User: The target is the anti-sigma factor antagonist from a Solirubrobacterales bacterium.

Target sequence: MQSNFAVETHITGGVVRLALSGELDLVSTPALERAMDELTPEVELIIIDLRAVEFMDSTGLHGVLRAQQRAHDSSQRFALIRGGDQVQRLFELTGVAEGLTIVDSPGELVEAHGTSWRQAETET

Starting antibody Fv, numbered sequentially along each chain: VH: QVQLVQSGAEVKKPGSSVKVSCKASGYTTTGGAIHWVRQAPGQGLEWMGWIVLLLGYPQYNEKFKGRVTITADKSTSTAYMELSSLRSEDTAVYYCARRKKSISYWGQGTTVTVSS VL: DIQMTQSPSSLSASVGDRVTITCKASQNILSRLAWYQQKPGKAPKSLISSASNLQSGVPSRFSGSGSGTDFTLTISSLQPEDFATYFCQQRLDSPPTFGQGTKVEIK

Structure prediction before any mutation:
Amino acid sequence: MQSNFAVETHITGGVVRLALSGELDLVSTPALERAMDELTPEVELIIIDLRAVEFMDSTGLHGVLRAQQRAHDSSQRFALIRGGDQVQRLFELTGVAEGLTIVDSPGELVEAHGTSWRQAETET
Amino acid sequence: QVQLVQSGAEVKKPGSSVKVSCKASGYTTTGGAIHWVRQAPGQGLEWMGWIVLLLGYPQYNEKFKGRVTITADKSTSTAYMELSSLRSEDTAVYYCARRKKSISYWGQGTTVTVSS
Amino acid sequence: DIQMTQSPSSLSASVGDRVTITCKASQNILSRLAWYQQKPGKAPKSLISSASNLQSGVPSRFSGSGSGTDFTLTISSLQPEDFATYFCQQRLDSPPTFGQGTKVEIK
Repeated sequence: MQSNFAVETHITGGVVRLALSGELDLVSTPALERAMDELTPEVELIIIDLRAVEFMDSTGLHGVLRAQQRAHDSSQRFALIRGGDQVQRLFELTGVAEGLTIVDSPGELVEAHGTSWRQAETET
Repeated sequence: QVQLVQSGAEVKKPGSSVKVSCKASGYTTTGGAIHWVRQAPGQGLEWMGWIVLLLGYPQYNEKFKGRVTITADKSTSTAYMELSSLRSEDTAVYYCARRKKSISYWGQGTTVTVSS
Repeated sequence: DIQMTQSPSSLSASVGDRVTITCKASQNILSRLAWYQQKPGKAPKSLISSASNLQSGVPSRFSGSGSGTDFTLTISSLQPEDFATYFCQQRLDSPPTFGQGTKVEIK
């Protein structure tokens, strides 16, 4: 049984969570790029959720790094939710783990931003 | 064990460019990332950017984007930082650093002096 | 960018004194804070990661505490070799900014 790559976009106020699933590689990285292209400037925090990613290679990792740089170029914050062992080992072996903001759950990031983000949401 | 060896001190005129090298050596030097940090005399530390050696993809502090170029040569396990349009406030010690398990390992530093 | 403000900028203390250095972040950085020691003419050296995790080979007289926006580095009994400048760095968001430093001088 083969998994196909997918990106599910979940928006809550100024926070966008891109939930990735399947394999992130040369063939599938353009779908991540398209999802990043569709985000509006009002997004304050972009979360790449790696929990359902089954495999990532160096091409996929490069795509994540480009997404991080694009977010920072637009003054948007960027973080990842920790993936499975295979993904995290790739980050450790390549040395990128310490240059990425990786958290264990989306709640940690929402709470770090939560007061100002949730205040803006309630004022609508 | 990872060692980082930087190129020697440089004296530059305003408006010119400088390119500092950082050679990573040791068993695991083909992977990893090199960060660039500078320290002006009597001042604190300022992160400039980083590059993943294996991927060759740099990321920059926006403060320096447009003037800094970070590159890598995989065949020599060497990272480079080039700073253009130099000004007197760019006078600093430039460090390369590697992080592993949250510990930072630093090169010896490269003094760049910009004077007219 | 997340601003990191250290206090005090400098201090003088005697050998054996308890020294406390604080670092304040402009916004919540969870526990994503590192401490460094730098001696004159040398590159910085890691002391503490993740606010409180003492690095291997660092003497146990060093400790770190805090979370959110307020962090503390403590030297429980100052030694002559602890004369240095100390920096904090946040590692939550890019760019990973540093505090301006605290110079510790031995009386």

Expert: All structures and effects discussed here come from modelling, and none has been checked by experiment.

User: What does VH Arg99Gln do?

Expert: Computed binding drops sharply. In CDR-H3, Arg99 lies against target Glu98 and hydrogen-bonds to its backbone, whereas the mutant has no reliable docked structure. A shorter, neutral glutamine may serve this contact poorly, though that does not make arginine indispensable.

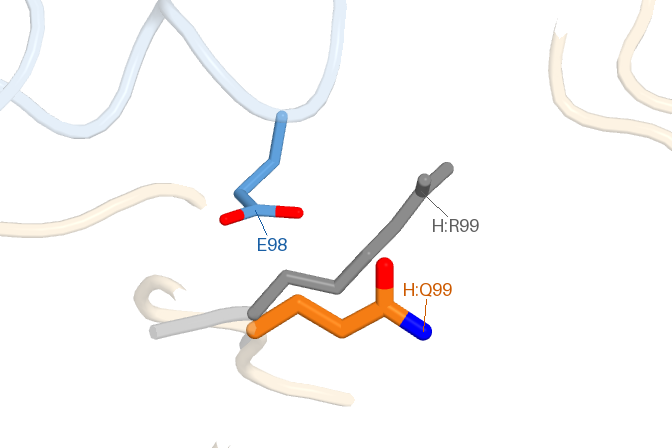
VH Arg99Gln beside target Glu98, with the old side chain gray, the new one orange and target residues blue. Only one of the repeated predictions is pictured each time, with dashes for its possible hydrogen bonds; only those that persist from model to model count as bonds in the text.

User: And VH Ser102Asn, in the same loop?

Expert: Predicted affinity is essentially unchanged. Serine only grazes target Glu98 and asparagine makes no lasting contact, so little seems to be at stake. The starting design remains the baseline.

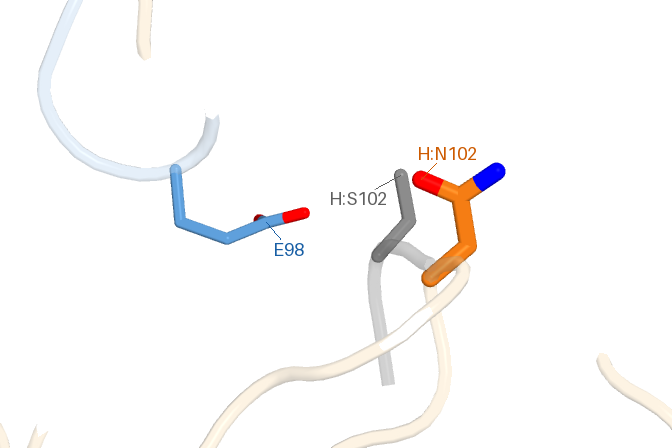
VH Ser102Asn near target Glu98.

User: What about VL Leu30Phe?

Expert: It is a much poorer predicted binder. This CDR-L1 leucine rests on Ala112 in a target helix, and with phenylalanine no dependable binding mode emerges. The rigid ring may be too bulky there.

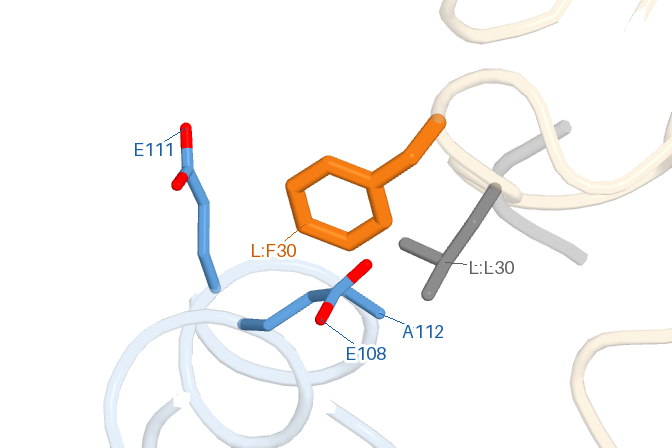
VL Leu30Phe with target Glu108, Glu111 and Ala112.

User: How do VH Leu55Thr and VH Ser102Arg fare together?

Expert: The predicted effect is strongly negative, and the Fv's placement becomes uncertain. Leu55 in CDR-H2 covers target Leu61 and His62, which a small, polar threonine might do less well. Arginine also adds bulk and charge where serine hardly reaches target Glu98, so either substitution could be responsible.

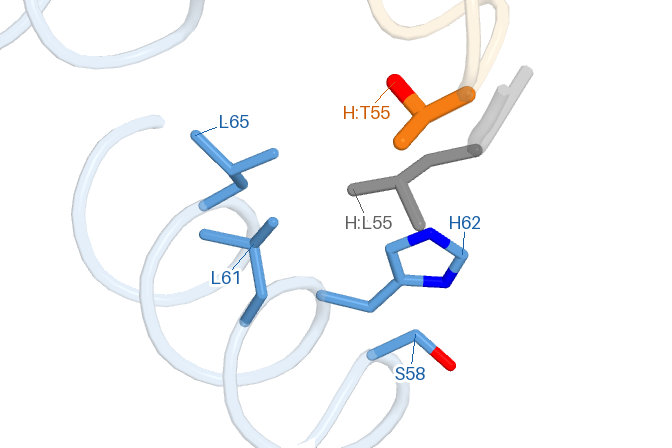
VH Leu55Thr with target Ser58, Leu61, His62 and Leu65.

User: What happens with VH Gly32Thr?

Expert: Predicted affinity rises, making this the new baseline. The CDR-H1 glycine forms a backbone hydrogen bond with target Thr94, which threonine only brushes. However, VH His35 and VH Lys101 gain hydrogen bonds with target Glu98, so the benefit may come from a shift in how the loops sit.

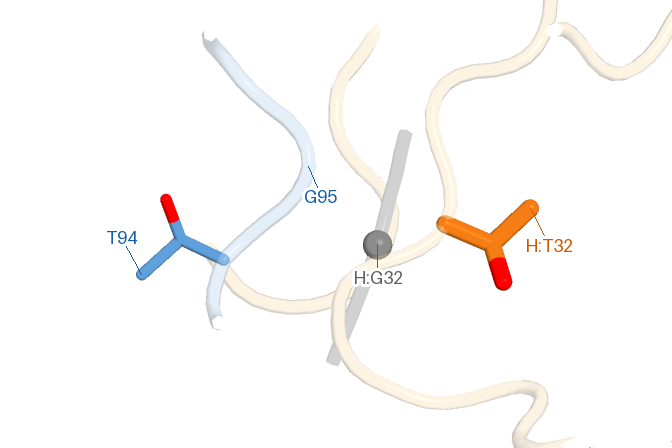
VH Gly32Thr with target Thr94 and Gly95.

User: And VL Leu92Ile on that baseline?

Expert: It is predicted to diminish binding greatly. Both residues make the same backbone hydrogen bond from CDR-L3 to target Thr101, so the contacts do not explain the loss.

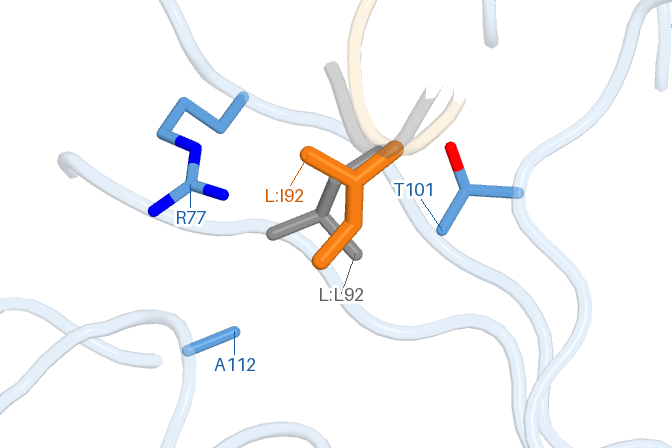
VL Leu92Ile with target Arg77, Thr101 and Ala112.

User: What does VH His35Lys give?

Expert: Computed binding goes down steeply. His35 in CDR-H1 hydrogen-bonds to the backbone of target Glu98, while the lysine mutant has no convincing bound arrangement. This position is usually partly buried in antibodies, so a long, charged side chain may be hard to accommodate.

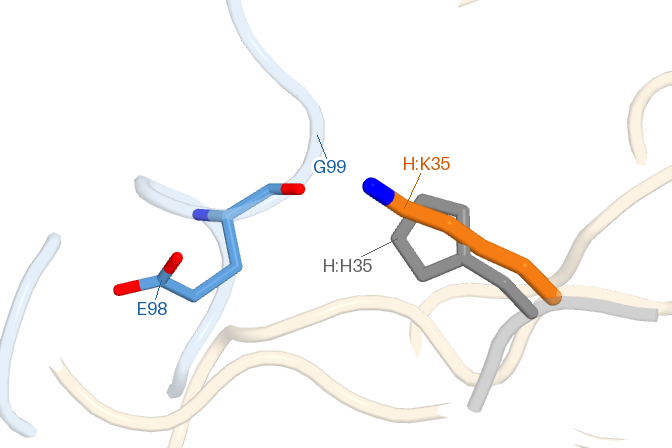
VH His35Lys, laid onto the earlier design's pose, with target Glu98 and Gly99.

User: How about VH Ala33Leu with VH Arg99Thr?

Expert: The predicted effect is positive, and both are carried forward. Leucine in CDR-H1 presses against target Gly95 and Glu98, which alanine scarcely reaches. Thr99 still touches Glu98, but loses the hydrogen bond and salt bridge that arginine makes in the baseline, and the VH His35 bond goes too. Closer packing may outweigh those polar contacts, though neither substitution can be credited alone.

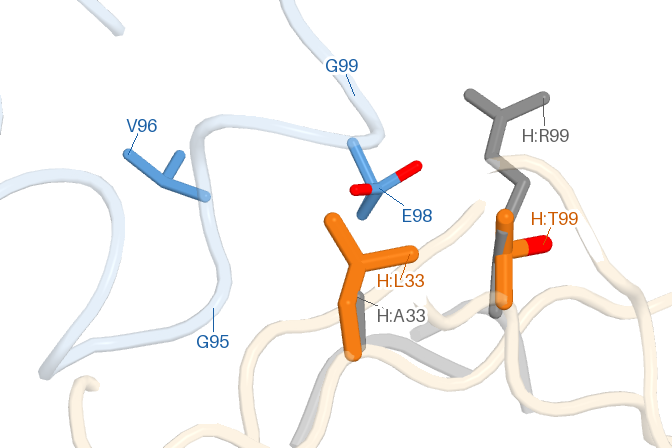
VH Ala33Leu and VH Arg99Thr with target Gly95, Val96, Glu98 and Gly99.

User: What about VH Thr32Leu?

Expert: Computed binding holds about level, so threonine stays. Both side chains merely skim target Thr94. VH Gln59 gains contact with target Gln69, while VH Trp50 loses target Leu65 and VH Ser102 loses a backbone hydrogen bond to target Glu98.

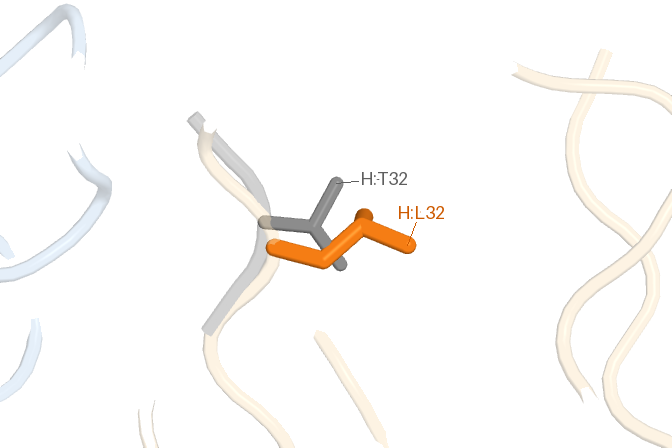
VH Thr32Leu, with no target residue close enough to be drawn.

User: And VL Asp93Trp?

Expert: It is a better predicted binder and becomes the baseline. Aspartate in CDR-L3 forms a salt bridge with target Arg77. Tryptophan keeps contact with Arg77 and spreads across target Leu45, Ala79, Thr101 and Leu109. Covering this largely nonpolar patch probably repays the lost charge pair, as well as the lapsed contacts of VH Trp50 with target Leu65 and VL Leu30 with target Glu108.

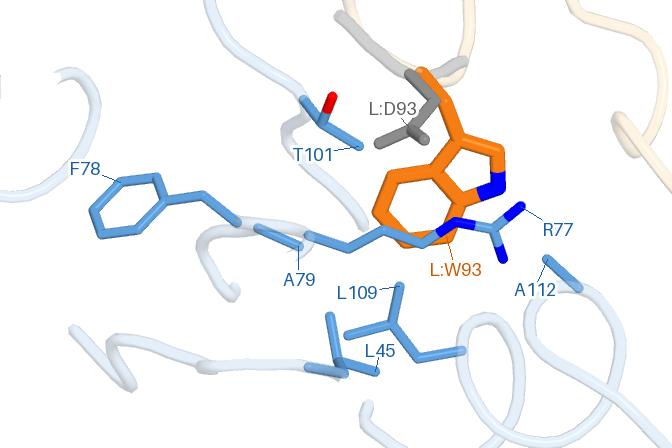
VL Asp93Trp with target Leu45, Arg77, Ala79, Thr101 and Leu109.

User: What do VH Leu55Phe and VL Leu30Arg do together?

Expert: Predicted affinity falls a long way. Phe55 keeps target Leu61 and Thr94 but trades His62 for Leu65. Arg30 leaves target Glu111 and Ala112 to hydrogen-bond with the backbone of Glu108. VH Val52 and Leu54 also lose target Thr94, and VH Tyr57 loses target His62. The larger side chains may unsettle both patches, but their effects cannot be separated.

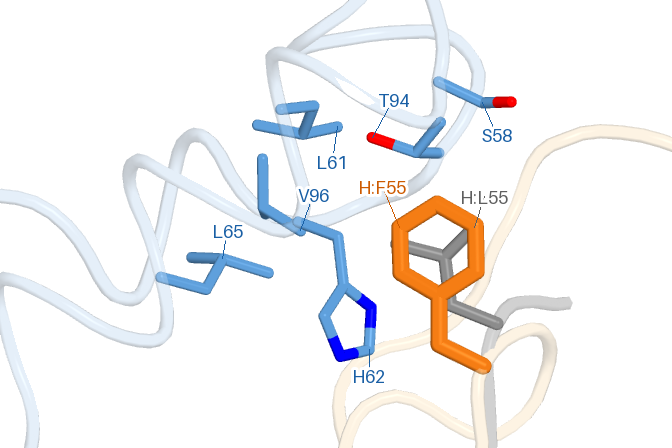
VH Leu55Phe with target Leu61, His62, Leu65 and Thr94.

User: What about VH Thr32Asn with VH Pro58Ala?

Expert: The pair is predicted to boost binding and joins the baseline. Position 32 shifts its faint contact from target Thr94 to Gly95, while position 58 in CDR-H2 stays at the fringe of target Gln69. Elsewhere, VH Thr30 meets target Glu92, VH Val52 moves from target Thr94 to Gly95, and VH Tyr57 hydrogen-bonds to the backbone of target Leu65. VH Leu55 draws back from target Leu61 and Thr94. The gain looks indirect and could stem from either substitution.

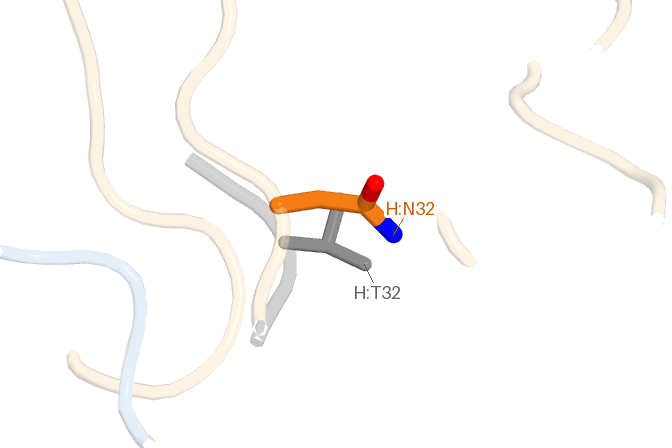
VH Thr32Asn, with no target residue near enough to show.

User: And VH Gly31Gln with VL Arg32Ile?

Expert: Computed binding goes down, so the baseline stands. Gly31 in CDR-H1 makes backbone hydrogen bonds with target Glu92 and Leu93, and glutamine holds only Leu93. In CDR-L1, isoleucine cannot replace arginine's hydrogen bond to the backbone of target Ile102. VH Tyr57 trades packing on target Gln68 for a bond to Gln69, while VH Thr30 loses target Glu92 and VL Trp93 loses target Ala79. Either substitution could account for the decline.

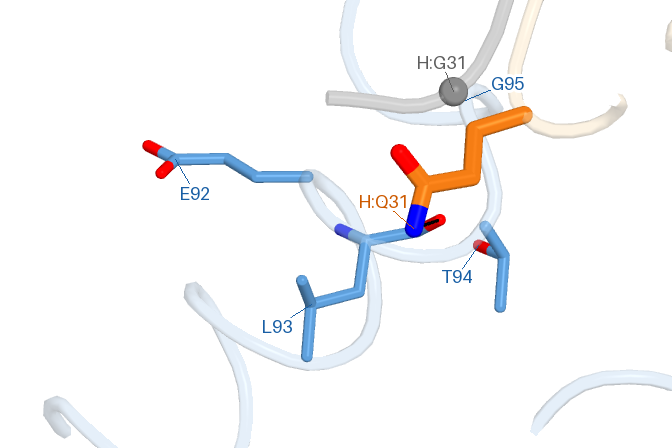
VH Gly31Gln with target Glu92, Leu93, Thr94 and Gly95.

User: What does VH Leu55Ile do?

Expert: The predicted effect is neutral, and leucine stays. By now it lies only loosely against target Leu61, His62, Leu65, Thr94 and Val96. Isoleucine grazes His62, Leu65 and Val96, and VH Tyr57 loses its packing on target Gln68. Such a loose contact seems to tolerate either isomer.

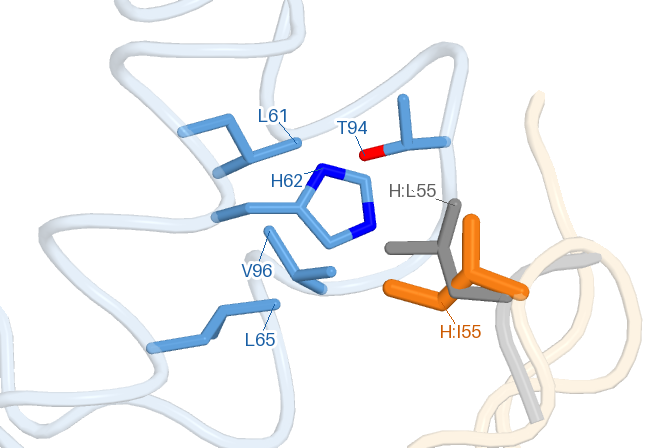
VH Leu55Ile with target Leu61, His62, Leu65, Thr94 and Val96.

User: Which design comes out best, and what does this target want?

Expert: The best carries VH Gly32Asn, Ala33Leu, Pro58Ala and Arg99Thr, plus VL Asp93Trp. It is a far better predicted binder than the start, with a confidently modelled interface.

Its sequence: VH: QVQLVQSGAEVKKPGSSVKVSCKASGYTTTGNLIHWVRQAPGQGLEWMGWIVLLLGYAQYNEKFKGRVTITADKSTSTAYMELSSLRSEDTAVYYCARTKKSISYWGQGTTVTVSS VL: DIQMTQSPSSLSASVGDRVTITCKASQNILSRLAWYQQKPGKAPKSLISSASNLQSGVPSRFSGSGSGTDFTLTISSLQPEDFATYFCQQRLWSPPTFGQGTKVEIK

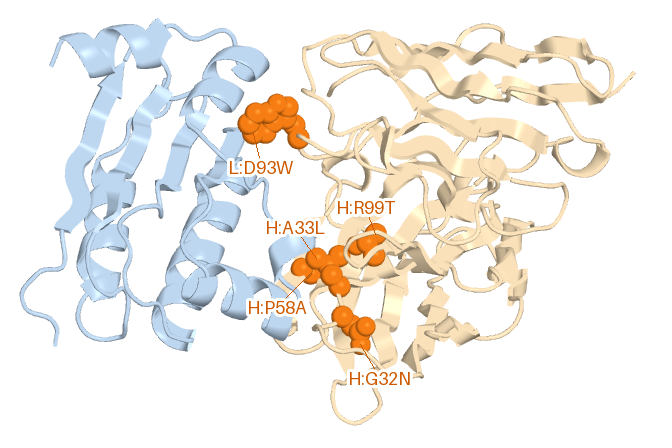
The final complex, with the target pale blue, the binder pale orange and side chains that differ from the start as orange spheres.

The predictions favor a large aromatic at VL 93, covering the target patch around Leu45, Arg77 and Ala79. Nearby, they favor leucine at VL 30 against target Glu108, Glu111 and Ala112, and leucine at VL 92, whose backbone bonds to target Thr101. VL Arg32, bonding to target Ile102, also appears worth keeping.

Along the target stretch from Glu92 to Gly99, the favored design offers close backbone contact from VH Gly31 and nonpolar packing from VH Leu33 (paired with Thr99), Trp50, Val52 and Leu54. VH Lys101 and VL Arg91 supply positive charges for target Glu92 and Glu98, respectively. VH Tyr57 and Gln59 hold the target helix around Gln68. VH 32 does well with threonine, leucine or asparagine, and VH 55 with leucine or isoleucine.

The predictions argue against phenylalanine at VL 30, isoleucine at VL 92, lysine at VH 35 and, in the starting context, glutamine at VH 99. Threonine or phenylalanine at VH 55, arginine at VH 102 or VL 30, glutamine at VH 31 and isoleucine at VL 32 are also suspect, though each appears only alongside another substitution.